# Redesigning a nanobody against a Laribacter PepSY domain-containing protein

The nanobody covered a patch of a Laribacter PepSY domain-containing protein where helix and strand lie side by side, with hydrophobic side chains set among charged ones.

Target: MSPAPYAVALLAFSSTPVLADPPATPCTQAPRSEWMSDEKLLTAVRQQGYKLKRFDMERNCAEVEGWNAQGARVELRLDPTSARVVSCKYK

Starting nanobody: QVQLQESGGGLVQAGGSLRLSCAASEHRFIFLTTGWFRQAPGKEREFVAAIEWLDGDTYYADSVKGRFTISRDNAKRTQYLQMSSLKPEDTAVYYCAATRTVLDEYPAEEFEYWGQGTQVTVSS

In silico complex, binder last:
């Protein structure tokens, strides 16, 4: 006579992570030798119509704060190999 | 992590010239605004000059206009301060400063990164 297994209510929620800024997904897997120069990246971003306020490089992304052509505040993440906008967040 | 290093300071006669340089320890680190501050003994640190790297616009404290020129070399990620017609009152420790942000005003608090300073002494 085996006891039936019973719900283990304690396990399902011990895995909730502490809220933190999620790690950004890399914008490219390409090695740094394939990335555009920082000057070309900045130029390409401006040529897409953005006004820059702040520039940074993190997690294989170019990260830009600024304004779009309509004057809206944006945060961009770009692929540094091509200056392609990977994400755009309105503020 | 990133450190700024000044060079080019020294002793010079009044009316003479010096060129200060500032470079970062990590050349791929991007600054959008760089500048110079100075501090004489017993005085508060004061703004000298700044350059915006995206468009090359330059800004100067009134006390140095026409005598000092700030410039940059984008390939080397280096800024320069050409000081001419030096006066004894230009004697100070000169600090390089930088930030990753485009600035409209240049209070010291807006600059994220600083050098350790280089002494400029102008003898009368």
């Amino acid at each position: 006579m085996s006891p039936a297994p019973y719900a283990v209510a304690l396990l399902a929620f011990s895995s909730t992570p502490v809220l933190a800024d999620p790690p950004a997904t890399p914008c490219t897997q390409a090695p740094r030798s394939e990335w555009m120069s920082d000057e070309k990246l900045l130029t390409a971003v401006r040529q897409q119509g953005y006004k820059l306020k702040r520039f940074d490089m993190e997690r294989n992304c170019a990260e830009v704060e600024g304004w779009n052509a309509q004057g809206a505040r944006v945060e961009l993440r770009l692929d540094p190999t091509s200056a392609r906008v990977v994400s755009c967040k309105y503020k | 992590q990133v450190q700024l290093q000044e060079s080019g300071g020294g002793l010079v006669q009044a009316g003479g010239s010096l060129r200060l340089s500032c470079a970062a320890s990590e050349h791929r680190f991007i600054f959008l605004t760089t500048g110079w501050f100075r501090q004489a003994p017993g005085k508060e640190r004061e703004f000298v000059a700044a350059i915006e790297w995206l468009d090359g616009d330059t800004y100067y404290a009134d006390s140095v206009k026409g005598r000092f020129t700030i410039s940059r070399d984008n390939a080397k990620r280096t800024q320069y301060l050409q000081m001419s017609s030096l006066k004894p009152e230009d004697t100070a420790v000169y600090y390089c400063a930088a930030t990753r942000t485009v600035l409209d005003e240049y209070p010291a608090e807006e600059f994220e990164y600083w050098g350790q300073g280089t002494q400029v002494t102008v003898s009368s």

Numbering is sequential along each chain, not by an antibody scheme, and residues are the binder's unless assigned to the target. The structures and effects on binding are a model's presumably reasonable guesses, not measurements.

## 1. I30N+E112D

Ile30 in CDR1 rested on target Asp38, Leu42 and Phe55, while Glu112 in CDR3 formed a salt bridge with target Arg54. The I30N+E112D variant lost predicted affinity.

Asn30 gave up target Leu42 and the shorter Asp112 hardly reached target Arg54, although Asp55 gained a salt bridge to target Arg46. Either loss could have been responsible.

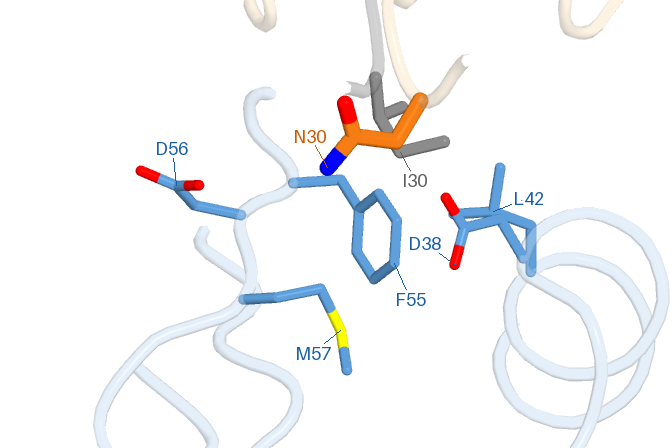
I30N beside target Asp38, Leu42 and Phe55, with the old side chain gray, the new one orange and target residues blue. Throughout, dashed lines are the polar contacts of just the one model drawn; the discussion ignores those that don't recur across predictions.

## 2. L32V

Leu32 in CDR1 lay against target Arg54 and Phe55. Introducing L32V sharply decreased predicted affinity.

Val32 only grazed target Leu52 and Phe55. Valine branches next to the backbone, a shape that may have fitted this spot poorly.

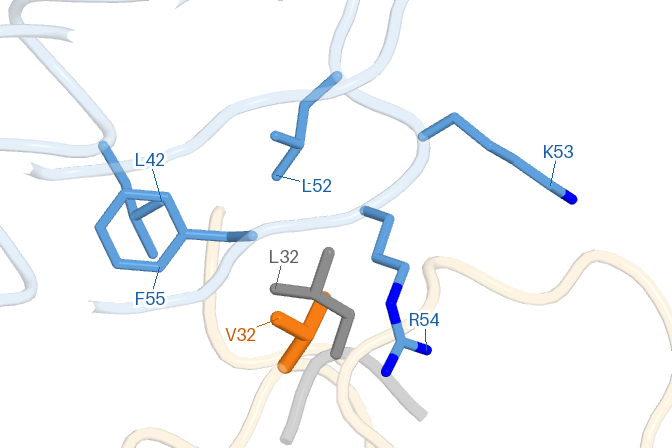
L32V beside target Leu52, Arg54 and Phe55.

## 3. R28K+L32I

Arg28 in CDR1 sat near the like-charged target Arg32, and Leu32 touched target Arg54 and Phe55. Relative to the best design so far, R28K+L32I greatly weakened the modelled association.

The binder could not be placed reliably, so contacts offered no explanation. Isoleucine shares valine's branching, but its effect was not isolated.

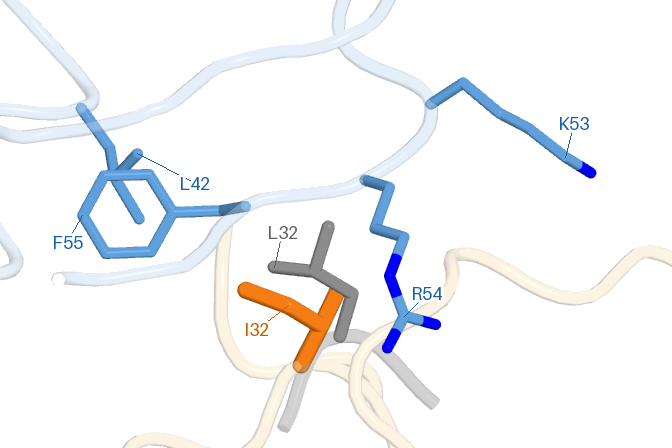
L32I beside target Arg54 and Phe55.

## 4. T101Y+V102Q

In CDR3, Thr101 touched target Lys53 and hydrogen-bonded to target Arg54, while Val102 paired backbone to backbone with that lysine. With T101Y+V102Q, binding dropped steeply, per the model.

No trustworthy complex emerged. The larger side chains may have disturbed the loop's fit along the target strand.

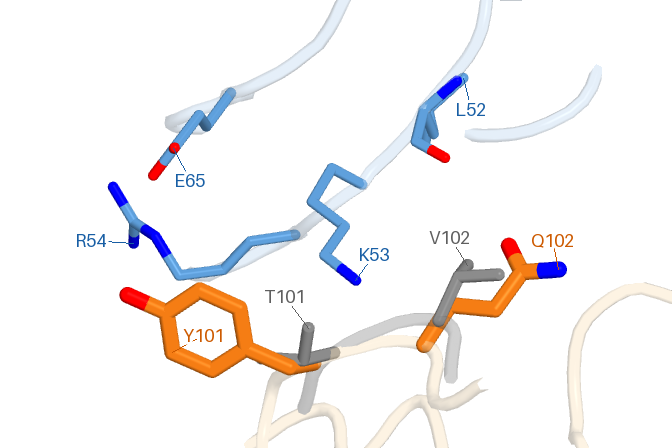
T101Y+V102Q beside target Leu52, Lys53 and Arg54.

## 5. L54E+R100I

Leu54 in CDR2 brushed target Leu42, Arg46 and Leu52. Arg100 in CDR3 lay against target Arg54, with a salt bridge to target Asp56 and a backbone hydrogen bond to target Phe55. In the modelled complex, L54E+R100I bound less favorably than the best design so far.

Ile100 kept the backbone bond but lost the salt bridge, which perhaps outweighed a new one between Glu54 and target Arg46.

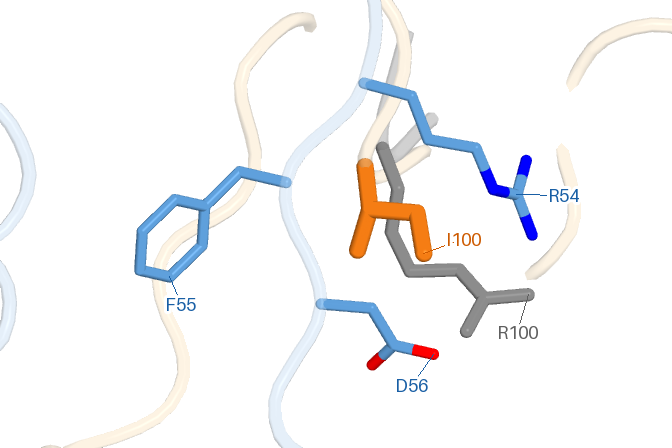
R100I beside target Arg54, Phe55 and Asp56.

## 6. R28T

Arg28 held its positive charge close to target Arg32. The R28T variant gained predicted affinity and was carried forward.

Thr28 only skimmed target Arg32 and Asp38, so relief of repulsion was a likely reason. Elsewhere, Phe29 met target Met57, Trp53 met target Glu39, and Ile30 gained a backbone hydrogen bond to target Asp38.

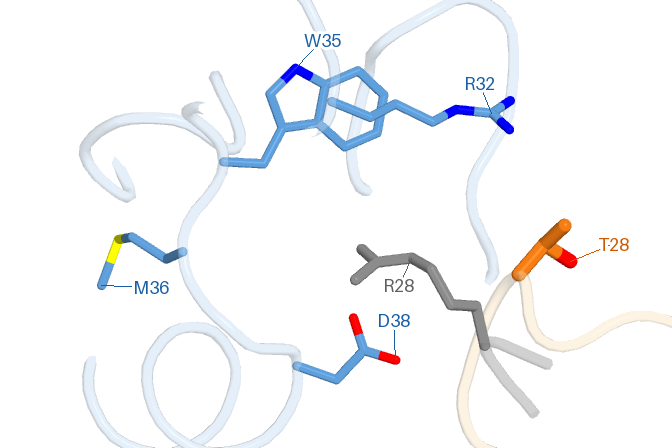
R28T beside target Arg32 and Asp38.

## 7. L54Y+D55Y

Leu54 now rested on target Leu42 and Leu52, and Asp55 formed a salt bridge with target Arg46. Introducing L54Y+D55Y decreased predicted affinity.

Both tyrosines leaned on target Arg46, with Tyr55 hydrogen-bonding to it. That was apparently a poor exchange for the leucine contacts and the charge pair.

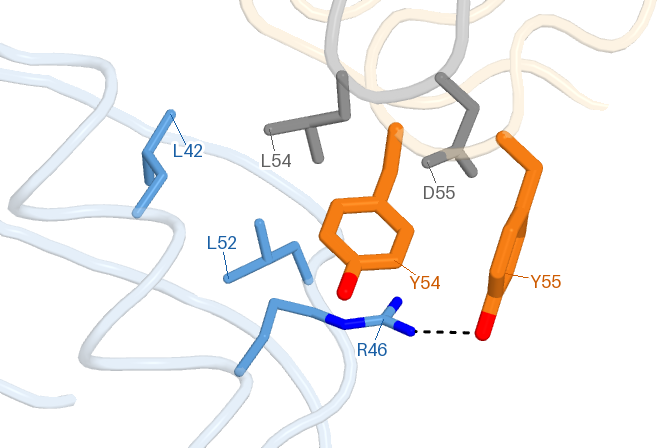
L54Y+D55Y beside target Leu42, Arg46 and Leu52.

## 8. W53Y+R100K

Trp53 in CDR2 touched target Glu39, and Arg100 paired with target Asp56 near the positive target Arg54. Relative to the best design so far, W53Y+R100K strengthened the predicted association, and both changes were kept.

Tyr53 settled on target Leu42, while Leu54 lost its packing and Asp55 its salt bridge. Lys100 kept the bridge to target Asp56 without the close like-charge approach, which plausibly helped, though neither change was tested alone.

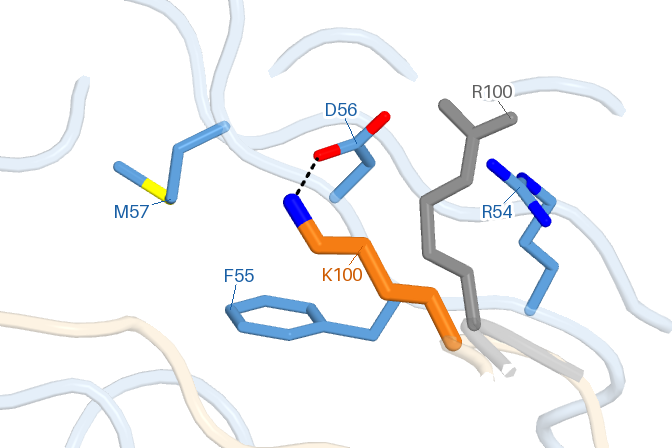
R100K beside target Arg54, Phe55 and Asp56.

## 9. F29I+T99W

Phe29 in CDR1 lay on target Met57, and Thr99 in CDR3 just reached target Arg54. With F29I+T99W, computed binding fell sharply.

Ile29 spread over target Phe55, Asp56 and Met57, while Trp99 found no lasting partner on the target. These contacts did not explain the loss, though tryptophan's bulk may have distorted CDR3.

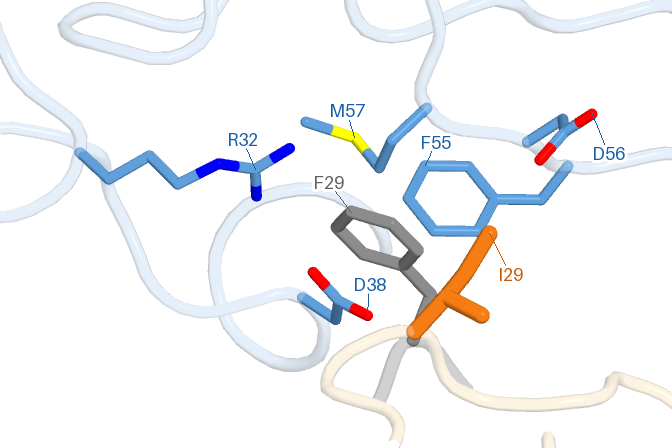
F29I beside target Phe55, Asp56 and Met57.

## 10. F29V+I30Y

Phe29 touched target Met57, while Ile30 contacted target Asp38, Glu39 and Leu42. In the modelled complex, F29V+I30Y bound less favorably than the best design so far.

Val29 left target Met57. Tyr30 covered target Asp38, Leu42 and Phe55 without the backbone hydrogen bond, and framework Arg77 lost a salt bridge to target Glu39. CDR1 was probably less well seated.

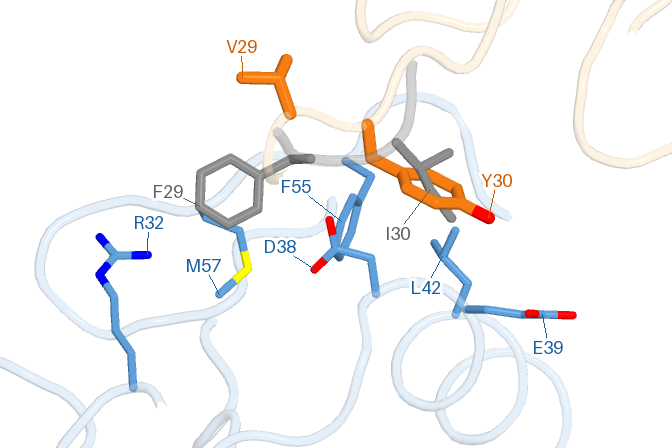
F29V+I30Y beside target Asp38, Leu42, Phe55 and Met57.

## 11. T28K+L54E

Thr28 lightly touched target Asp38, as Leu54 did target Arg46 and Leu52. The T28K+L54E variant lost a great deal of predicted affinity.

Lys28 still only grazed target Asp38, and Glu54 formed a salt bridge with target Arg46, so the contacts left the result unexplained. Returning a positive charge to the neighborhood of target Arg32 was one possible cost.

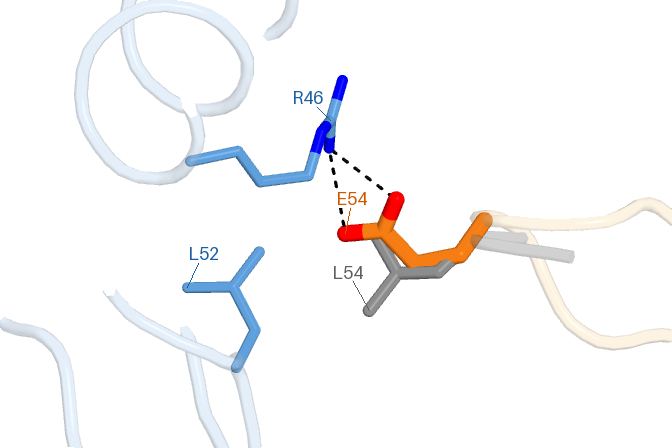
L54E beside target Arg46 and Leu52.

## 12. F29E+I30K

Phe29 sat on target Met57, and Ile30 on target Asp38, Glu39 and Leu42. Introducing F29E+I30K decreased predicted affinity.

Glu29 landed near the negative target Asp56. Lys30 touched target Asp38, Leu42 and Phe55, with neither a salt bridge nor the backbone bond. Repulsion and the missing bond may both have contributed.

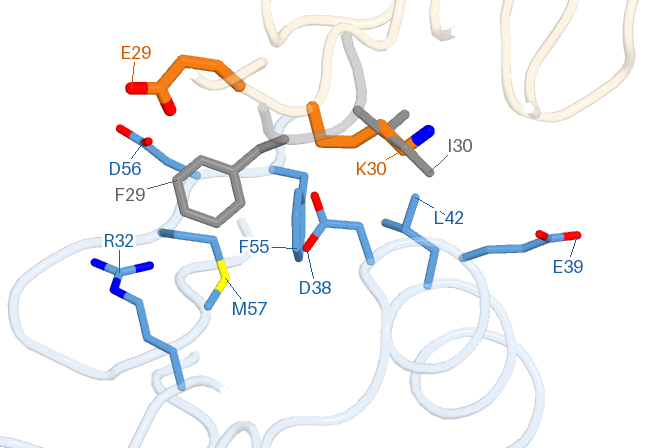
F29E+I30K beside target Asp38, Leu42, Phe55 and Asp56.

## 13. I30V

Ile30 touched target Asp38, Glu39 and Leu42. Relative to the best design so far, I30V did not appreciably alter the predicted association, and isoleucine stayed.

Val30 retained only the packing and backbone hydrogen bond with target Asp38, suggesting that these mattered more than isoleucine's extra reach.

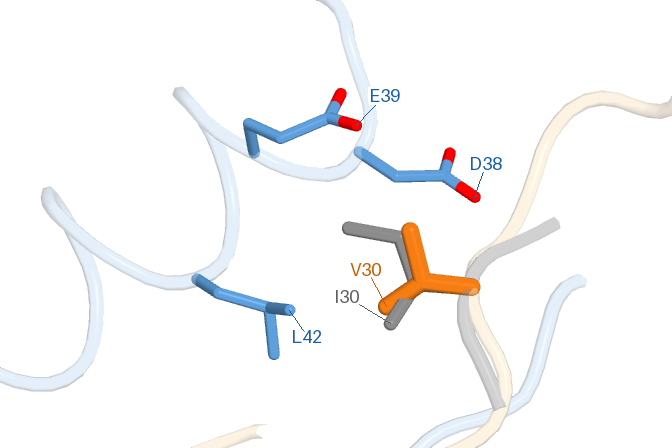
I30V beside target Asp38, Glu39 and Leu42.

## 14. L54I+T101I

Leu54 skimmed target Arg46 and Leu52, while Thr101 touched target Lys53 and hydrogen-bonded to target Arg54. With L54I+T101I, binding dropped, per the model.

Ile54 sat more firmly on both its neighbors, and Asp55 regained its salt bridge. Ile101, lacking a hydroxyl, merely rested on target Arg54, making the lost hydrogen bond a plausible but unisolated cause.

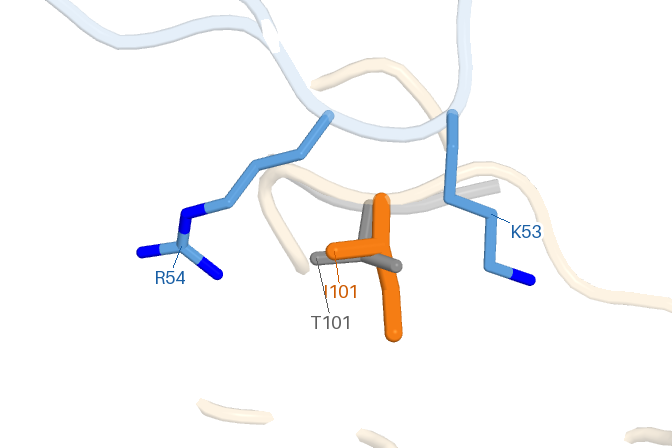
T101I beside target Lys53 and Arg54.

## 15. K100E

Lys100 lay against target Arg54, formed a salt bridge with target Asp56 and paired with the backbone of target Phe55. In the modelled complex, K100E bound far less favorably than the best design so far.

The binder's placement became uncertain. Reversing the charge presumably turned attraction to target Asp56 into repulsion.

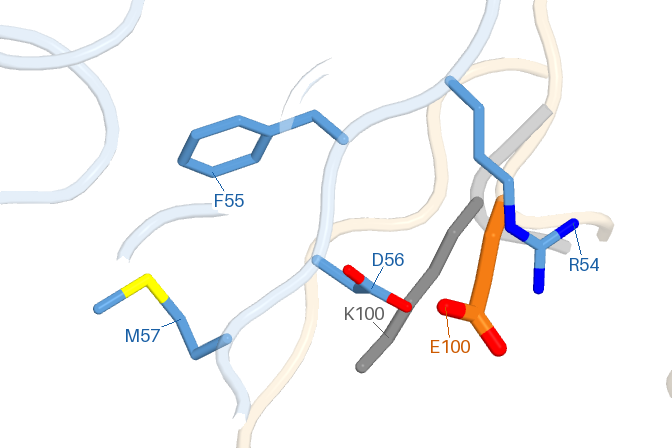
K100E beside target Arg54, Phe55 and Asp56.

## 16. T28M+E112Y

Thr28 brushed target Asp38, and Glu112 formed a salt bridge with target Arg54. The T28M+E112Y variant roughly kept its predicted affinity and was not adopted.

Met28 lightly touched target Arg32, Trp35, Asp38 and Met57. Tyr112 made no stable contact and Thr101 lost its hydrogen bond, while Leu54 settled on target Arg46. Either those bonds to target Arg54 were dispensable or the gains offset them.

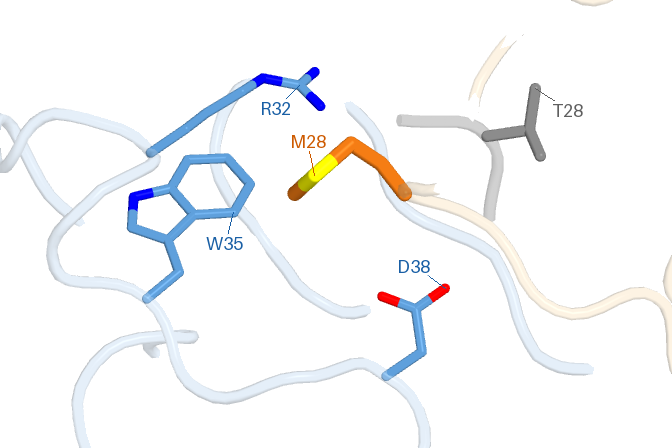
T28M beside target Arg32, Trp35 and Asp38, with the old binder laid onto the new pose.

## 17. L32A

Leu32 rested on target Arg54 and Phe55. Introducing L32A left predicted affinity about unchanged, and leucine stayed.

Ala32 still touched target Phe55, and Phe29 spread onto target Leu42, Phe55 and Asp56, perhaps compensating. Valine's problem may therefore have been shape more than size, although it was tried in an earlier design.

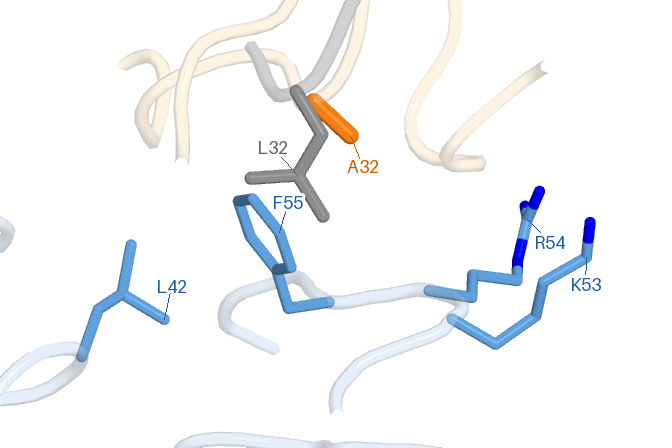
L32A beside target Leu42, Arg54 and Phe55.

## 18. K100W

Lys100 lay along target Arg54 and paired its charge with target Asp56. Relative to the best design so far, K100W greatly weakened the computed association.

Trp100 preserved the packing and backbone bond but not the salt bridge, and Arg77 also lost its bridge. As with isoleucine and glutamate here, the missing positive charge was a likely cause.

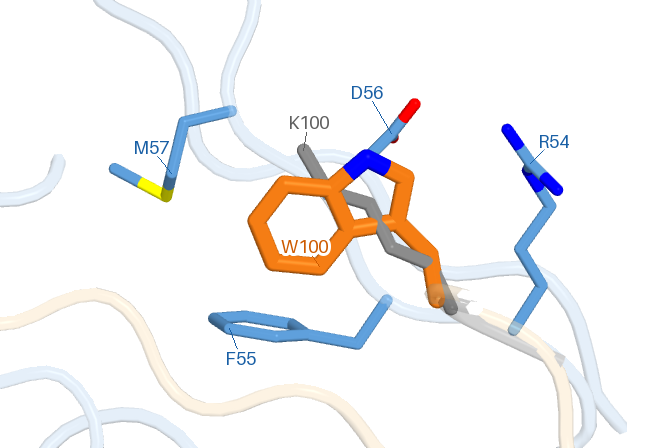
K100W beside target Arg54, Phe55 and Asp56.

## 19. F29T+I30V

Phe29 contacted target Met57, and Ile30 target Asp38, Glu39 and Leu42. With F29T+I30V, binding rose, per the model, and both changes were kept.

Thr29 lay across target Phe55, Asp56 and Met57 and hydrogen-bonded to the aspartate. Val30 held its backbone bond to target Asp38 and touched target Phe55. Leu54 regained target Leu52, while Arg77 lost its salt bridge. Since I30V alone was neutral, the gain probably came from Thr29, possibly in concert with Val30.

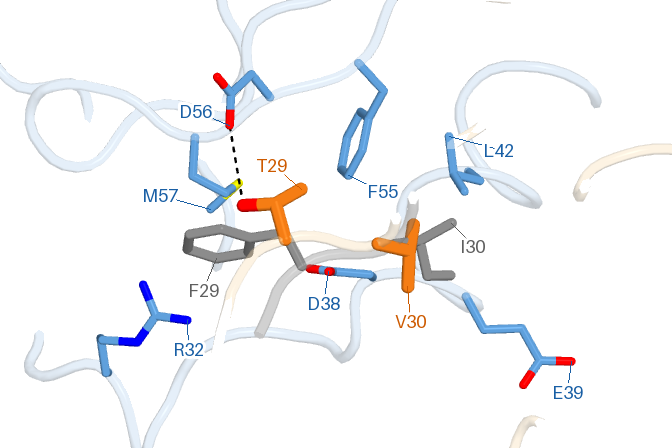
F29T+I30V beside target Asp38, Phe55, Asp56 and Met57.

## What this target wants from a binder

The overall best design carried R28T+F29T+I30V+W53Y+R100K. It had a confidently modelled interface and was predicted to bind far better than the start.

Final nanobody: QVQLQESGGGLVQAGGSLRLSCAASEHTTVFLTTGWFRQAPGKEREFVAAIEYLDGDTYYADSVKGRFTISRDNAKRTQYLQMSSLKPEDTAVYYCAATKTVLDEYPAEEFEYWGQGTQVTVSS

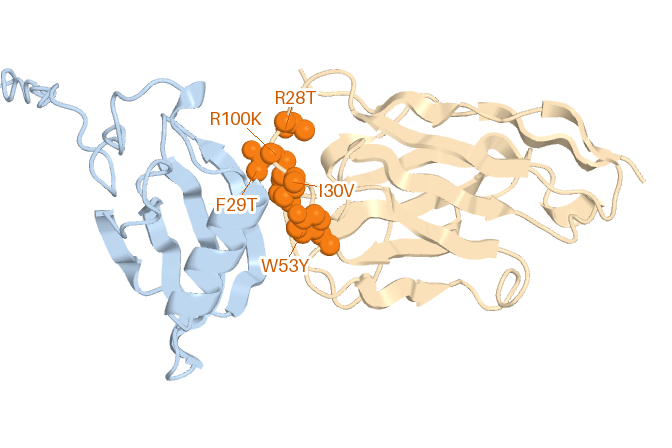
The whole final complex, with the target pale blue, the binder pale orange and side chains that differ from the start as orange spheres.

The predictions favored a CDR3 whose backbone paired with the target strand through positions 100 and 102. The clearest preference was for a positive side chain at 100 facing target Asp56. Thr101 and Glu112 supplied polar partners for target Arg54, though the evidence that these were needed was mixed.

In CDR1, they favored an uncharged residue at 28, threonine at 29 to hydrogen-bond with target Asp56, isoleucine or valine at 30 against target Asp38, and leucine or alanine at 32 on target Phe55. In CDR2, Tyr53 and Leu54 covered the hydrophobic target Leu42 and Leu52.

The predictions argued against removing the positive charge at 100 or placing a beta-branched residue at 32. They also disfavored a positive charge at 28 and, from paired changes only, acidic residues at 29 or 54 and bulky aromatics at 99 or 101.